# Nanobody design against 3-hydroxyisobutyrate dehydrogenase: mutation notes

The most distinctive feature of this site is a phenylalanine on a target helix, a broad greasy surface that several binder loops can share. The target is 3-hydroxyisobutyrate dehydrogenase from Coriobacteriales, possibly only one domain of it, and the binder is a nanobody. Structures and outcomes alike are predictions from a structural model: plausible, but never tested at the bench.

Target sequence: MDKETLAYTASKVDEILAAPSASEDTKSFARAWKSAVTNGDDVDKATDTFLDAISEHRTTIDDLIAFAGSDVGKQVFGEEGANAMVAHSKKRKEAGAMFCDCAACRPCHELLHKFGREKADVYL

Starting nanobody: QVQLVESGGGSVQAGGSLRLSCAASGNISGIFHIGWFRQAPGKEREGVAALVIRYNFAYYADSVKGRFTVSLDNAKNTVYLQMNSLKPEDTALYYCAATRNLGKSLFDLGGAPNYWGQGTQVTVSA

Structure prediction before any mutation:
């Protein structure tokens, strides 16, 4: 892995770890990658493992719309926040997006795109 | 792949309390909703209480609000149902259930959560 790609990946991992919406599973994957880099492990292998994990845990845009628009989702996000999330996600779906773009999900998709595992139009 | 094991069921008089446990094991990463259903003899299975794990947000059926509390111990991967002020109509087989689906709620999946426990009996006598 070249120096610029490593720096990009580390920056996205830090974004994931800082995101309030990140699940504990996603944070665990990010911490494992960071530990592997710090310990001088095989960075390319650690990155492949990390990308596989975040790819398996993607939130689809249909699931996000259904949850955010539900009574439970409105209580979690607040009614105004949930309504905005549904409206935003519907517009993204019409434009071809397939996945959630929240503060935790977006850096995951940017990494998947960077490493050739995902096209940009599925998460923009 | 996910195993859910309930415990803590038993018999109690009306007004009493019980605490149920649901221990989760296996590939539990990515579970989004986890919680409790119950089924009384001759009735359909109904949702009782559940958590959105990512947001640590509890939600309840109207019939149990204020009496039941669901909680999660992340260190033990165990979900609890504290049942207070029990009534004879709470008599049922109580099941732990879980799904990875973000869906509207665990209860809106009907009988279709991905994973189920075997159930634990709660009997409330008058």
């Amino acid at each position: 892995m070249d120096k610029e790609t490593l720096a990009y990946t580390a920056s996205k991992v830090d974004e994931i770890l800082a995101a309030p919406s990140a699940s504990e599973d996603t944070k665990s994957f990010a911490r494992a990658w960071k530990s592997a880099v710090t310990n001088g492990d095989d960075v390319d292998k650690a990155t492949d493992t990390f990308l596989d994990a975040i790819s398996e845990h993607r939130t689809t845009i249909d699931d996000l719309i259904a949850f955010a628009g539900s009574d439970v989702g409105k209580q979690v996000f607040g009614e105004e926040g949930a309504n905005a999330m549904v409206a935003h996600s519907k517009k993204r779906k019409e434009a071809g997006a397939m996945f959630c773009d929240c503060a935790a999900c977006r850096p995951c998709h940017e990494l998947l795109h960077k490493f050739g595992r995902e096209k940009a139009d599925v998460y923009l | 792949q996910v195993q859910l094991v309930e415990s803590g069921g038993g018999s109690v008089q009306a007004g009493g309390s019980l605490r149920l446990s649901c221990a989760a094991s296996g590939n539990i990463s990515g579970i989004f909703h986890i919680g409790w259903f119950r089924q009384a003899p001759g009735k359909e299975r109904e949702g009782v209480a559940a958590l959105v794990i990512r947001y640590n947000f509890a939600y309840y059926a109207d019939s149990v609000k204020g009496r039941f509390t669901v909680s999660l111990d992340n260190a033990k991967n165990t979900v609890y149902l504290q049942m207070n002020s029990l009534k004879p109509e709470d008599t049922a087989l109580y099941y732990c259930a879980a799904t990875r689906n973000l869906g509207k709620s665990l209860f809106d999946l009907g009988g279709a959560p991905n994973y189920w426990g075997q159930g634990t009996q709660v009997t409330v006598s008058a």

Numbering runs sequentially along each chain, not by an antibody scheme. The phenylalanine is the target's Phe67. In the starting design, the binder's Phe32 (CDR1), Val52 and Tyr55 (both CDR2) all rested on it. Phe57 and Tyr59 (CDR2) covered the target's Val72 nearby, and Leu102 (CDR3) lay against its Asp63. This design was the first running best.

## Ser29Asn/Gly103Trp

Ser29Asn/Gly103Trp vs. the running best: far weaker, by prediction. Ser29, in CDR1, had only grazed the target's Asp25 and His57, and Gly103, in CDR3, had only brushed Phe67. The model found no reliable placement for the new side chains. Tryptophan is far bulkier than glycine and may not have fitted there. The running best was kept.

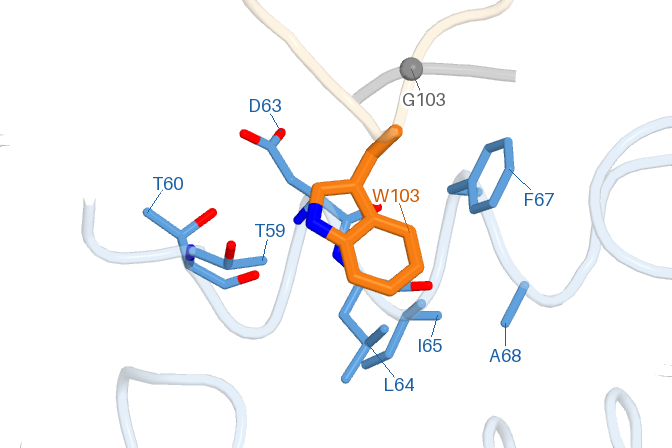
Gly103Trp laid onto the earlier design's pose, near target residues Asp63, Leu64 and Phe67, with the old side chain in gray, the new one in orange and the target in blue. These views use one predicted model apiece and draw its polar contacts as dashes; only those that persist from model to model count as bonds in the text.

## Tyr59Trp/Leu102Tyr

The binder was changed by Tyr59Trp/Leu102Tyr. What followed for binding was a predicted impairment. Tyr59 had covered the target's Val72, and Leu102 had lain against Asp63. Neither replacement was placed with confidence, so the contacts do not show which one cost more. Both add bulk, which may have crowded the interface. The design was dropped.

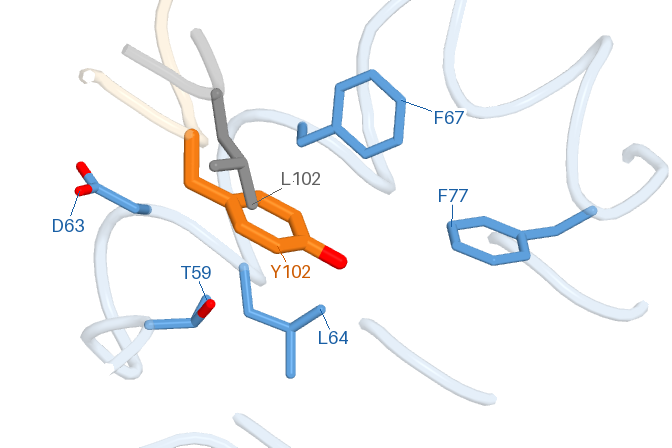
Leu102Tyr beside target residues Asp63, Leu64 and Phe67.

## Arg54Ser/Tyr55Arg

With Arg54Ser/Tyr55Arg, the association of this binder with the target was predicted to deteriorate sharply. In CDR2, Arg54 had sat against the target's Ser23, while the Tyr55 ring had covered Phe67, Val76 and Phe77. The altered loop had no dependable modelled position. A charged arginine is probably a poor substitute for an aromatic ring on such a nonpolar patch. The running best stood.

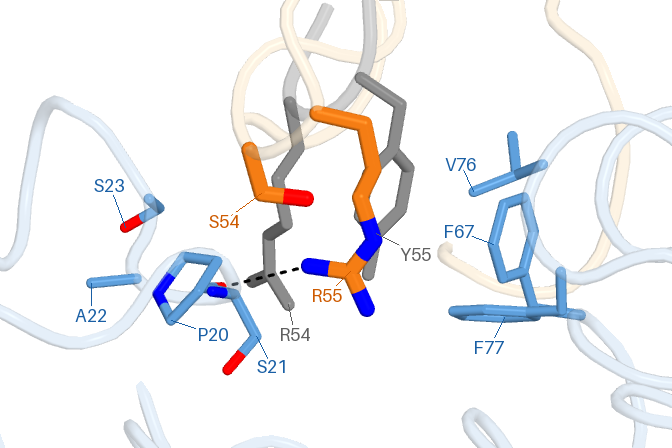
Arg54Ser and Tyr55Arg near target residues Ser23, Phe67, Val76 and Phe77.

## Arg54Gln/Phe57Leu

In this binder, Arg54Gln/Phe57Leu was computed to reduce binding strongly. Arg54 had touched Ser23, and Phe57 had spread over the target's Val72, Gln75 and Val76. The new contacts could not be read with any certainty. Leucine is greasy but smaller than phenylalanine and not aromatic, so it probably covered less of that surface. Neither mutation was carried forward.

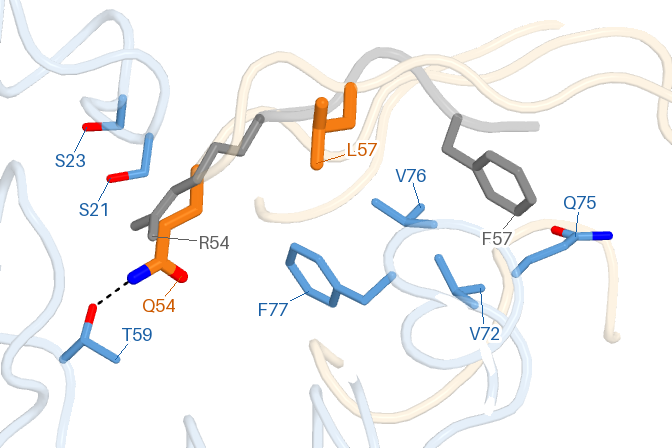
Arg54Gln and Phe57Leu near target residues Ser23, Val72, Gln75 and Val76.

## Gly30Asp/Tyr59Leu

Adding Gly30Asp/Tyr59Leu to the binder should make binding much weaker, according to the model. The backbone of Gly30, in CDR1, had hydrogen-bonded to the target's Asp25, and Tyr59 had covered Val72. Neither new side chain was confidently placed. An aspartate at position 30 would bring a second negative charge close to Asp25, a likely source of repulsion. The running best did not change.

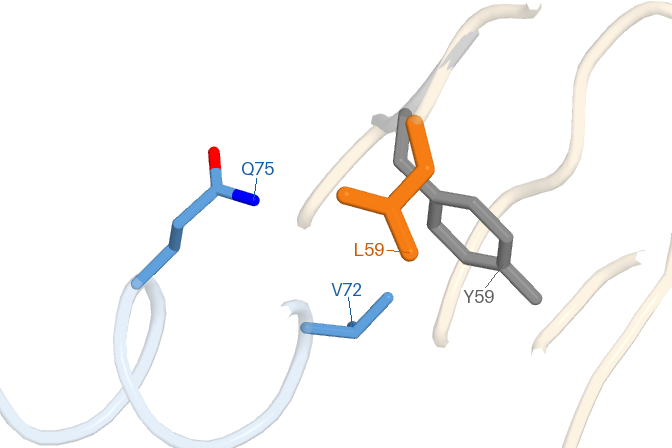
Tyr59Leu laid onto the earlier design's pose, near target residues Val72 and Gln75.

## Ser29Lys/Arg54Gln

Ser29Lys/Arg54Gln vs. the running best: weaker, as modelled. Ser29 had made only slight contact with Asp25 and His57, and Arg54 had rested on Ser23. The model gave no trustworthy view of either replacement. The contacts therefore do not explain the result, and the two mutations cannot be separated. The design was set aside.

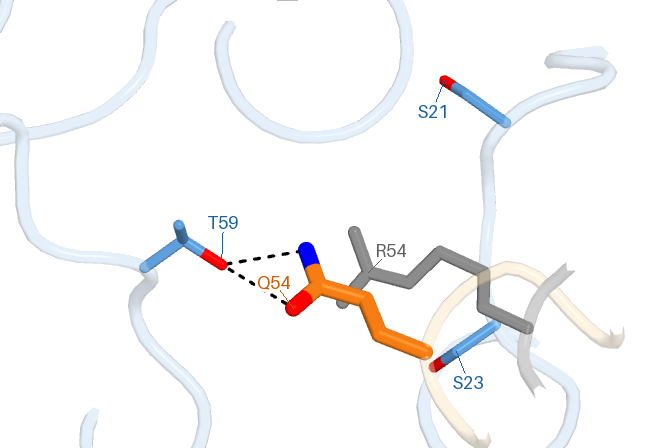
Arg54Gln near target residues Ser21, Ser23 and Thr59.

## Lys104Phe/Ser105Phe

The binder was changed by Lys104Phe/Ser105Phe. What followed for binding was impairment, again only predicted. In CDR3, Lys104 had lain against the target's Ser70 and hydrogen-bonded to it through its backbone, while Ser105 had just reached Val72. The new arrangement was left unresolved. Two large aromatic rings side by side may have been too bulky for this edge. The running best was retained.

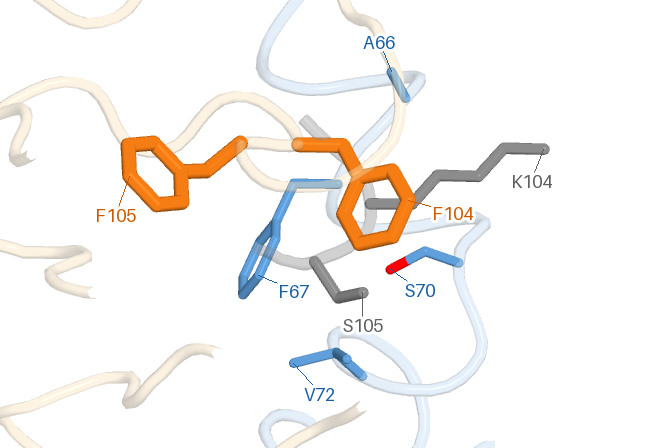
Lys104Phe and Ser105Phe near target residues Phe67, Ser70 and Val72.

## Gly103Ala/Leu106Ile

With Gly103Ala/Leu106Ile, the association of this binder with the target was predicted to improve. Gly103 had only skimmed Phe67, whereas Ala103 settled against the target's Ala66. Position 106, also in CDR3, had no steady target contact before or after. Phe57 lost its contact with Val72. The small methyl group of Ala103 probably suits the equally small Ala66, though the pair was tested together. Both mutations were carried forward.

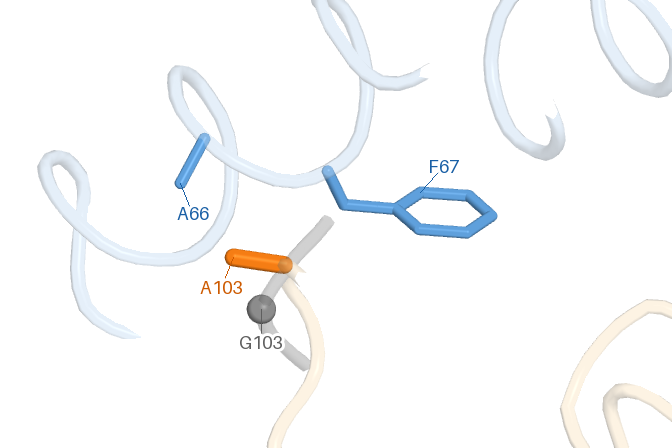
Gly103Ala near target residues Ala66 and Phe67.

## Ser29Ile/Ile53Lys

In this binder, Ser29Ile/Ile53Lys was predicted to boost binding. In the running best, Ser29 had hydrogen-bonded to His57 and rested on it. Ile29 instead covered the target's Asp25, Phe29 and His57. In CDR2, Ile53 had no steady partner, while Lys53 formed a salt bridge with Asp25. That pairing of opposite charges is a likely contributor, but the two gains cannot be weighed separately. Both mutations joined the running best.

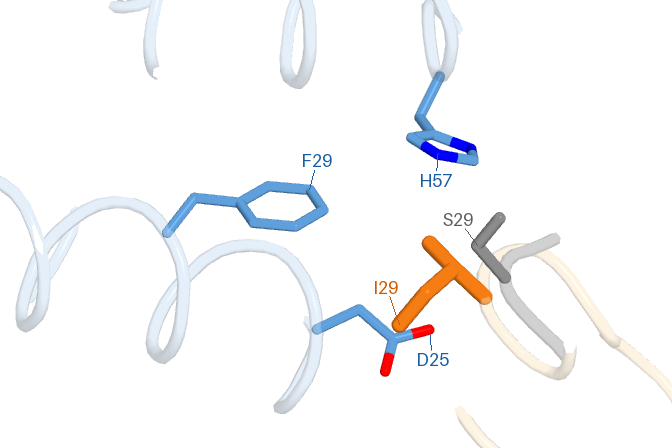
Ser29Ile near target residues Asp25, Phe29 and His57.

## Asn56Asp/Asp108Tyr

Adding Asn56Asp/Asp108Tyr to the binder should make binding tighter, by the model's estimate. Asn56, in CDR2, had no steady contact; the Asp56 side chain hydrogen-bonded to the backbone of the target's Glu24. Position 108, in CDR3, touched nothing steadily in either form.

Elsewhere, Ile29 gave up Asp25 and its packing on His57, but gained Ala53 and a backbone hydrogen bond to His57. The Gly30 backbone bond to Asp25 was lost, and the binder's Arg100 formed a salt bridge with the target's Glu56. The new polar links probably outweighed the losses. Both mutations were kept.

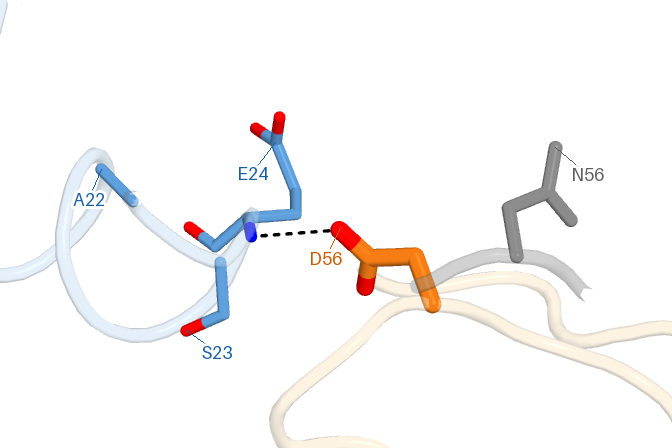
Asn56Asp near target residues Ala22, Ser23 and Glu24.

## Tyr55Ile/Asp56Asn

Tyr55Ile/Asp56Asn vs. the running best: far weaker in the prediction. Tyr55 had covered Phe67, Val76 and Phe77, and Asp56 had held the backbone of Glu24. The model could not place the replacements reliably. Isoleucine is nonpolar but has no ring, so it probably matched the target's phenylalanines less well. The running best was unchanged.

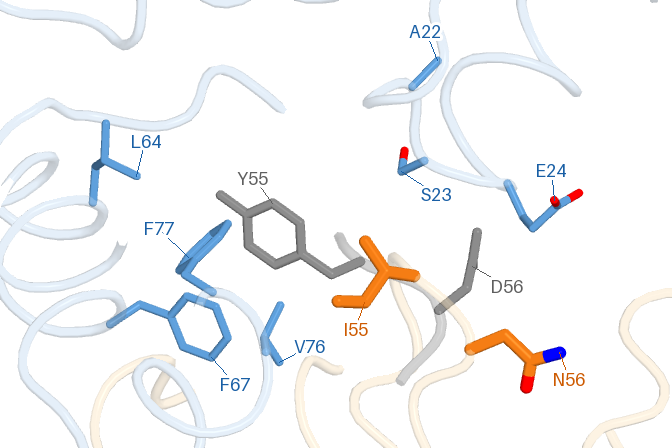
Tyr55Ile and Asp56Asn near target residues Glu24, Phe67, Val76 and Phe77.

## Asp56Ile/Leu102Val

The binder was changed by Asp56Ile/Leu102Val. What followed for binding was a large predicted impairment. Val102 kept Leu102's contacts with Asp63 and Phe67, but Ile56 had no steady contact, as a nonpolar side chain cannot replace aspartate's hydrogen bond to Glu24.

The binder also shifted. Ile29 lost Ala53 and its backbone bond to His57, and the Arg100 salt bridge with Glu56 broke. New packing of Ile29 on His57 and of Phe32 on Phe67 apparently did not compensate. The design was discarded.

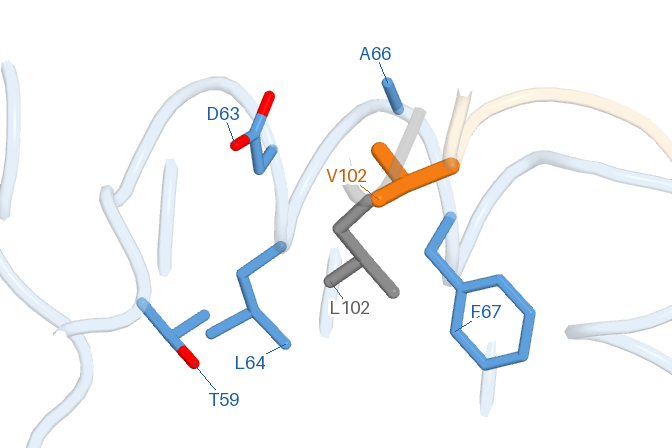
Leu102Val near target residues Asp63, Ala66 and Phe67.

## Ile29Leu/Ser105Val

With Ile29Leu/Ser105Val, the association of this binder with the target was predicted to deteriorate greatly. Ile29 had reached the target's Phe29, Ala53 and Glu56, with a backbone hydrogen bond to His57; Leu29 kept only Phe29. Val105 gained packing on Phe67 and Val72. Arg54 lost its hydrogen bond to Thr59, and Asp56 lost its own to Glu24. Leucine is as greasy as isoleucine but differently branched, so shape may matter here. The running best held its place.

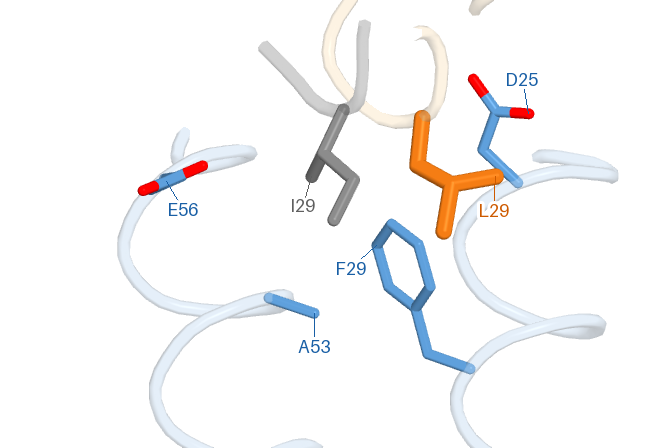
Ile29Leu near target residues Phe29, Ala53 and Glu56.

## Tyr59Lys/Ser105His

In this binder, Tyr59Lys/Ser105His was modelled to reduce binding strongly. Tyr59 had covered Val72; Lys59 hydrogen-bonded to the target's Gln75 instead. His105 rested on Val72, which Ser105 had scarcely met. A charged lysine is probably a poor match for a nonpolar valine, but the contacts alone do not account for so large a drop. Neither mutation was adopted.

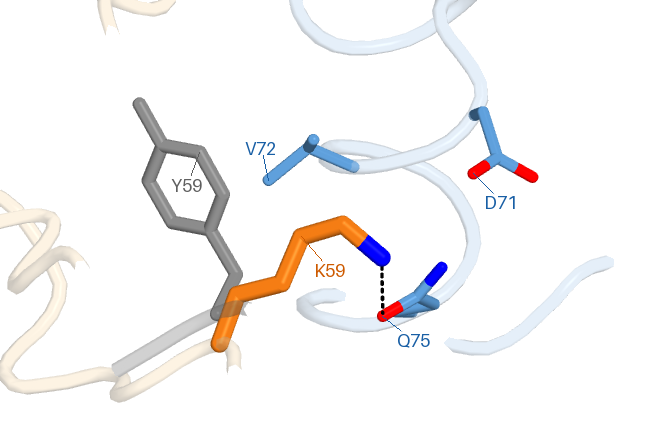
Tyr59Lys near target residues Asp71, Val72 and Gln75.

## Asp56Leu/Tyr59Trp

Adding Asp56Leu/Tyr59Trp to the binder should make binding much weaker, the model suggested. Trp59 still covered Val72, but Leu56 had no steady contact, being unable to form aspartate's hydrogen bond to Glu24. The pose moved as well: Ile29 left Ala53, Arg54 lost Thr59, and Arg100 lost Glu56. Phe57 regained Val72. The running best remained in place.

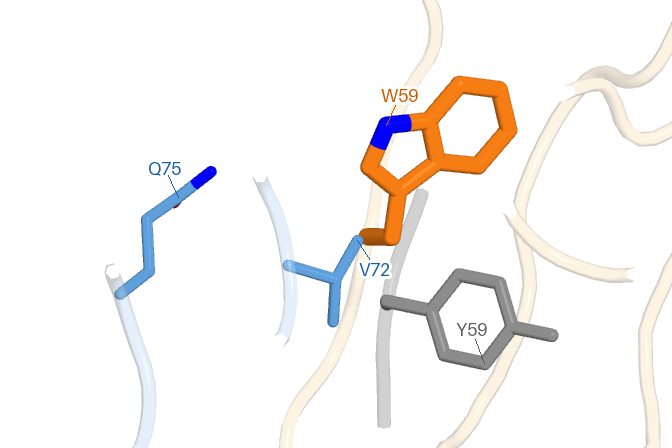
Tyr59Trp near target residues Val72 and Gln75.

## Tyr55Ile/Leu102Ile

Tyr55Ile/Leu102Ile vs. the running best: much weaker, as computed. Tyr55 had covered Phe67, Val76 and Phe77, and Leu102 had bridged Asp63 and Phe67. No firm placement emerged for either isoleucine. Loss of the aromatic ring at position 55 is a plausible cause, though Leu102Ile may have contributed. The design went no further.

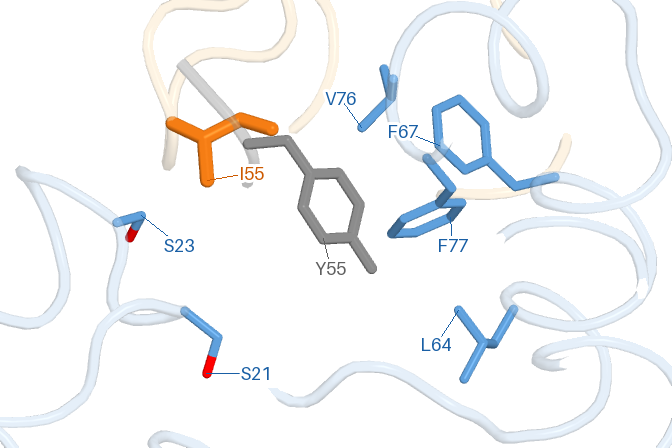
Tyr55Ile laid onto the earlier design's pose, near target residues Phe67, Val76 and Phe77.

## Ile29Leu/Phe57Trp

The binder was changed by Ile29Leu/Phe57Trp. What followed for binding was a severe impairment, by prediction. Leu29 met Asp25 and Phe29 but lost Ala53, Glu56 and the backbone bond to His57. Trp57 covered Phe67, Val76 and Phe77 but gave up Gln75.

Tyr55 lost Phe67 and Val76, perhaps displaced by the larger tryptophan. Arg54 exchanged the backbone of Ser21 for Ser23 and the backbone of His57, and His33 gained Phe67. The running best was again retained.

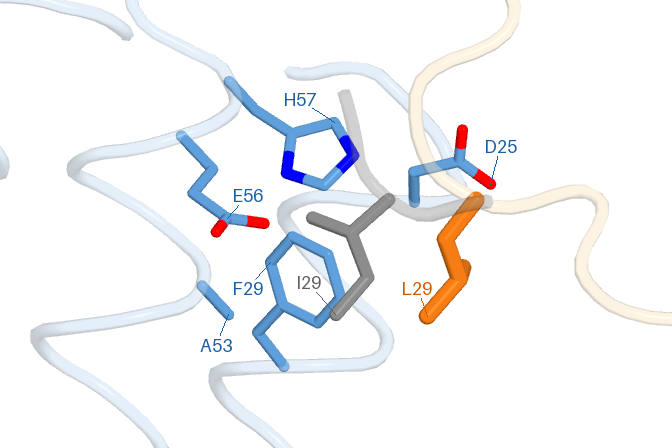
Ile29Leu near target residues Phe29, Ala53, Glu56 and His57.

## Overall best

The best design was the one reached with Asn56Asp/Asp108Tyr, which also carried Gly103Ala/Leu106Ile and Ser29Ile/Ile53Lys. It was predicted to bind far better than the starting nanobody.

Final nanobody: QVQLVESGGGSVQAGGSLRLSCAASGNIIGIFHIGWFRQAPGKEREGVAALVKRYDFAYYADSVKGRFTVSLDNAKNTVYLQMNSLKPEDTALYYCAATRNLAKSIFYLGGAPNYWGQGTQVTVSA

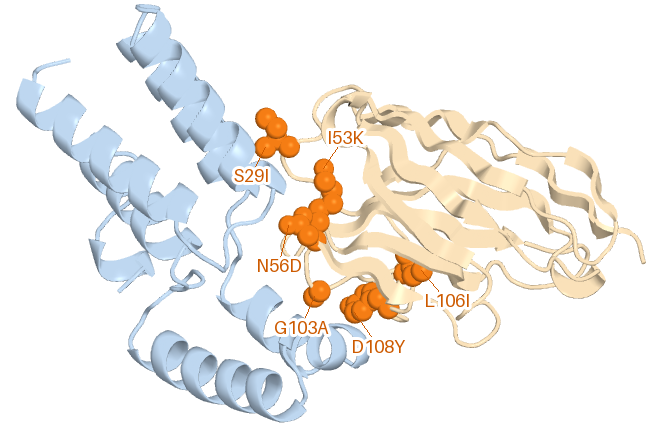
The whole final complex, with the target in pale blue, the binder in pale orange and the side chains that differ from the start as orange spheres.

## What this target wants from a binder

Every design changed two positions at once, so these lessons are what the predictions favor, not proven single effects.

The predictions favor an aromatic CDR2 surface over the target's Phe67, Val72, Val76 and Phe77. Tyr55 is best left alone: arginine and isoleucine both came with large losses. Phe57 also looks well sized, since designs with smaller leucine or larger tryptophan fell far behind. At position 59, tyrosine outranked tryptophan, leucine and lysine, even where tryptophan kept the contact with Val72.

Around this patch, charge and polarity need matching. Lys53 pairs with the target's Asp25, and Arg100 with its Glu56. Asp56 reaches the backbone of Glu24, and asparagine, isoleucine and leucine there all accompanied large losses. Arg54 is worth keeping, as serine and glutamine appeared only in weaker designs. An extra acid near Asp25, as in Gly30Asp, is best avoided.

Position 29 favors isoleucine: asparagine, lysine and even leucine featured only in weaker designs. In CDR3, Leu102 outranked tyrosine, valine and isoleucine, and position 103 favored small alanine over bulky tryptophan. Phenylalanine, valine and histidine at position 105 brought no predicted benefit, even where contacts were gained. More contact was not, by itself, a sign of a better design.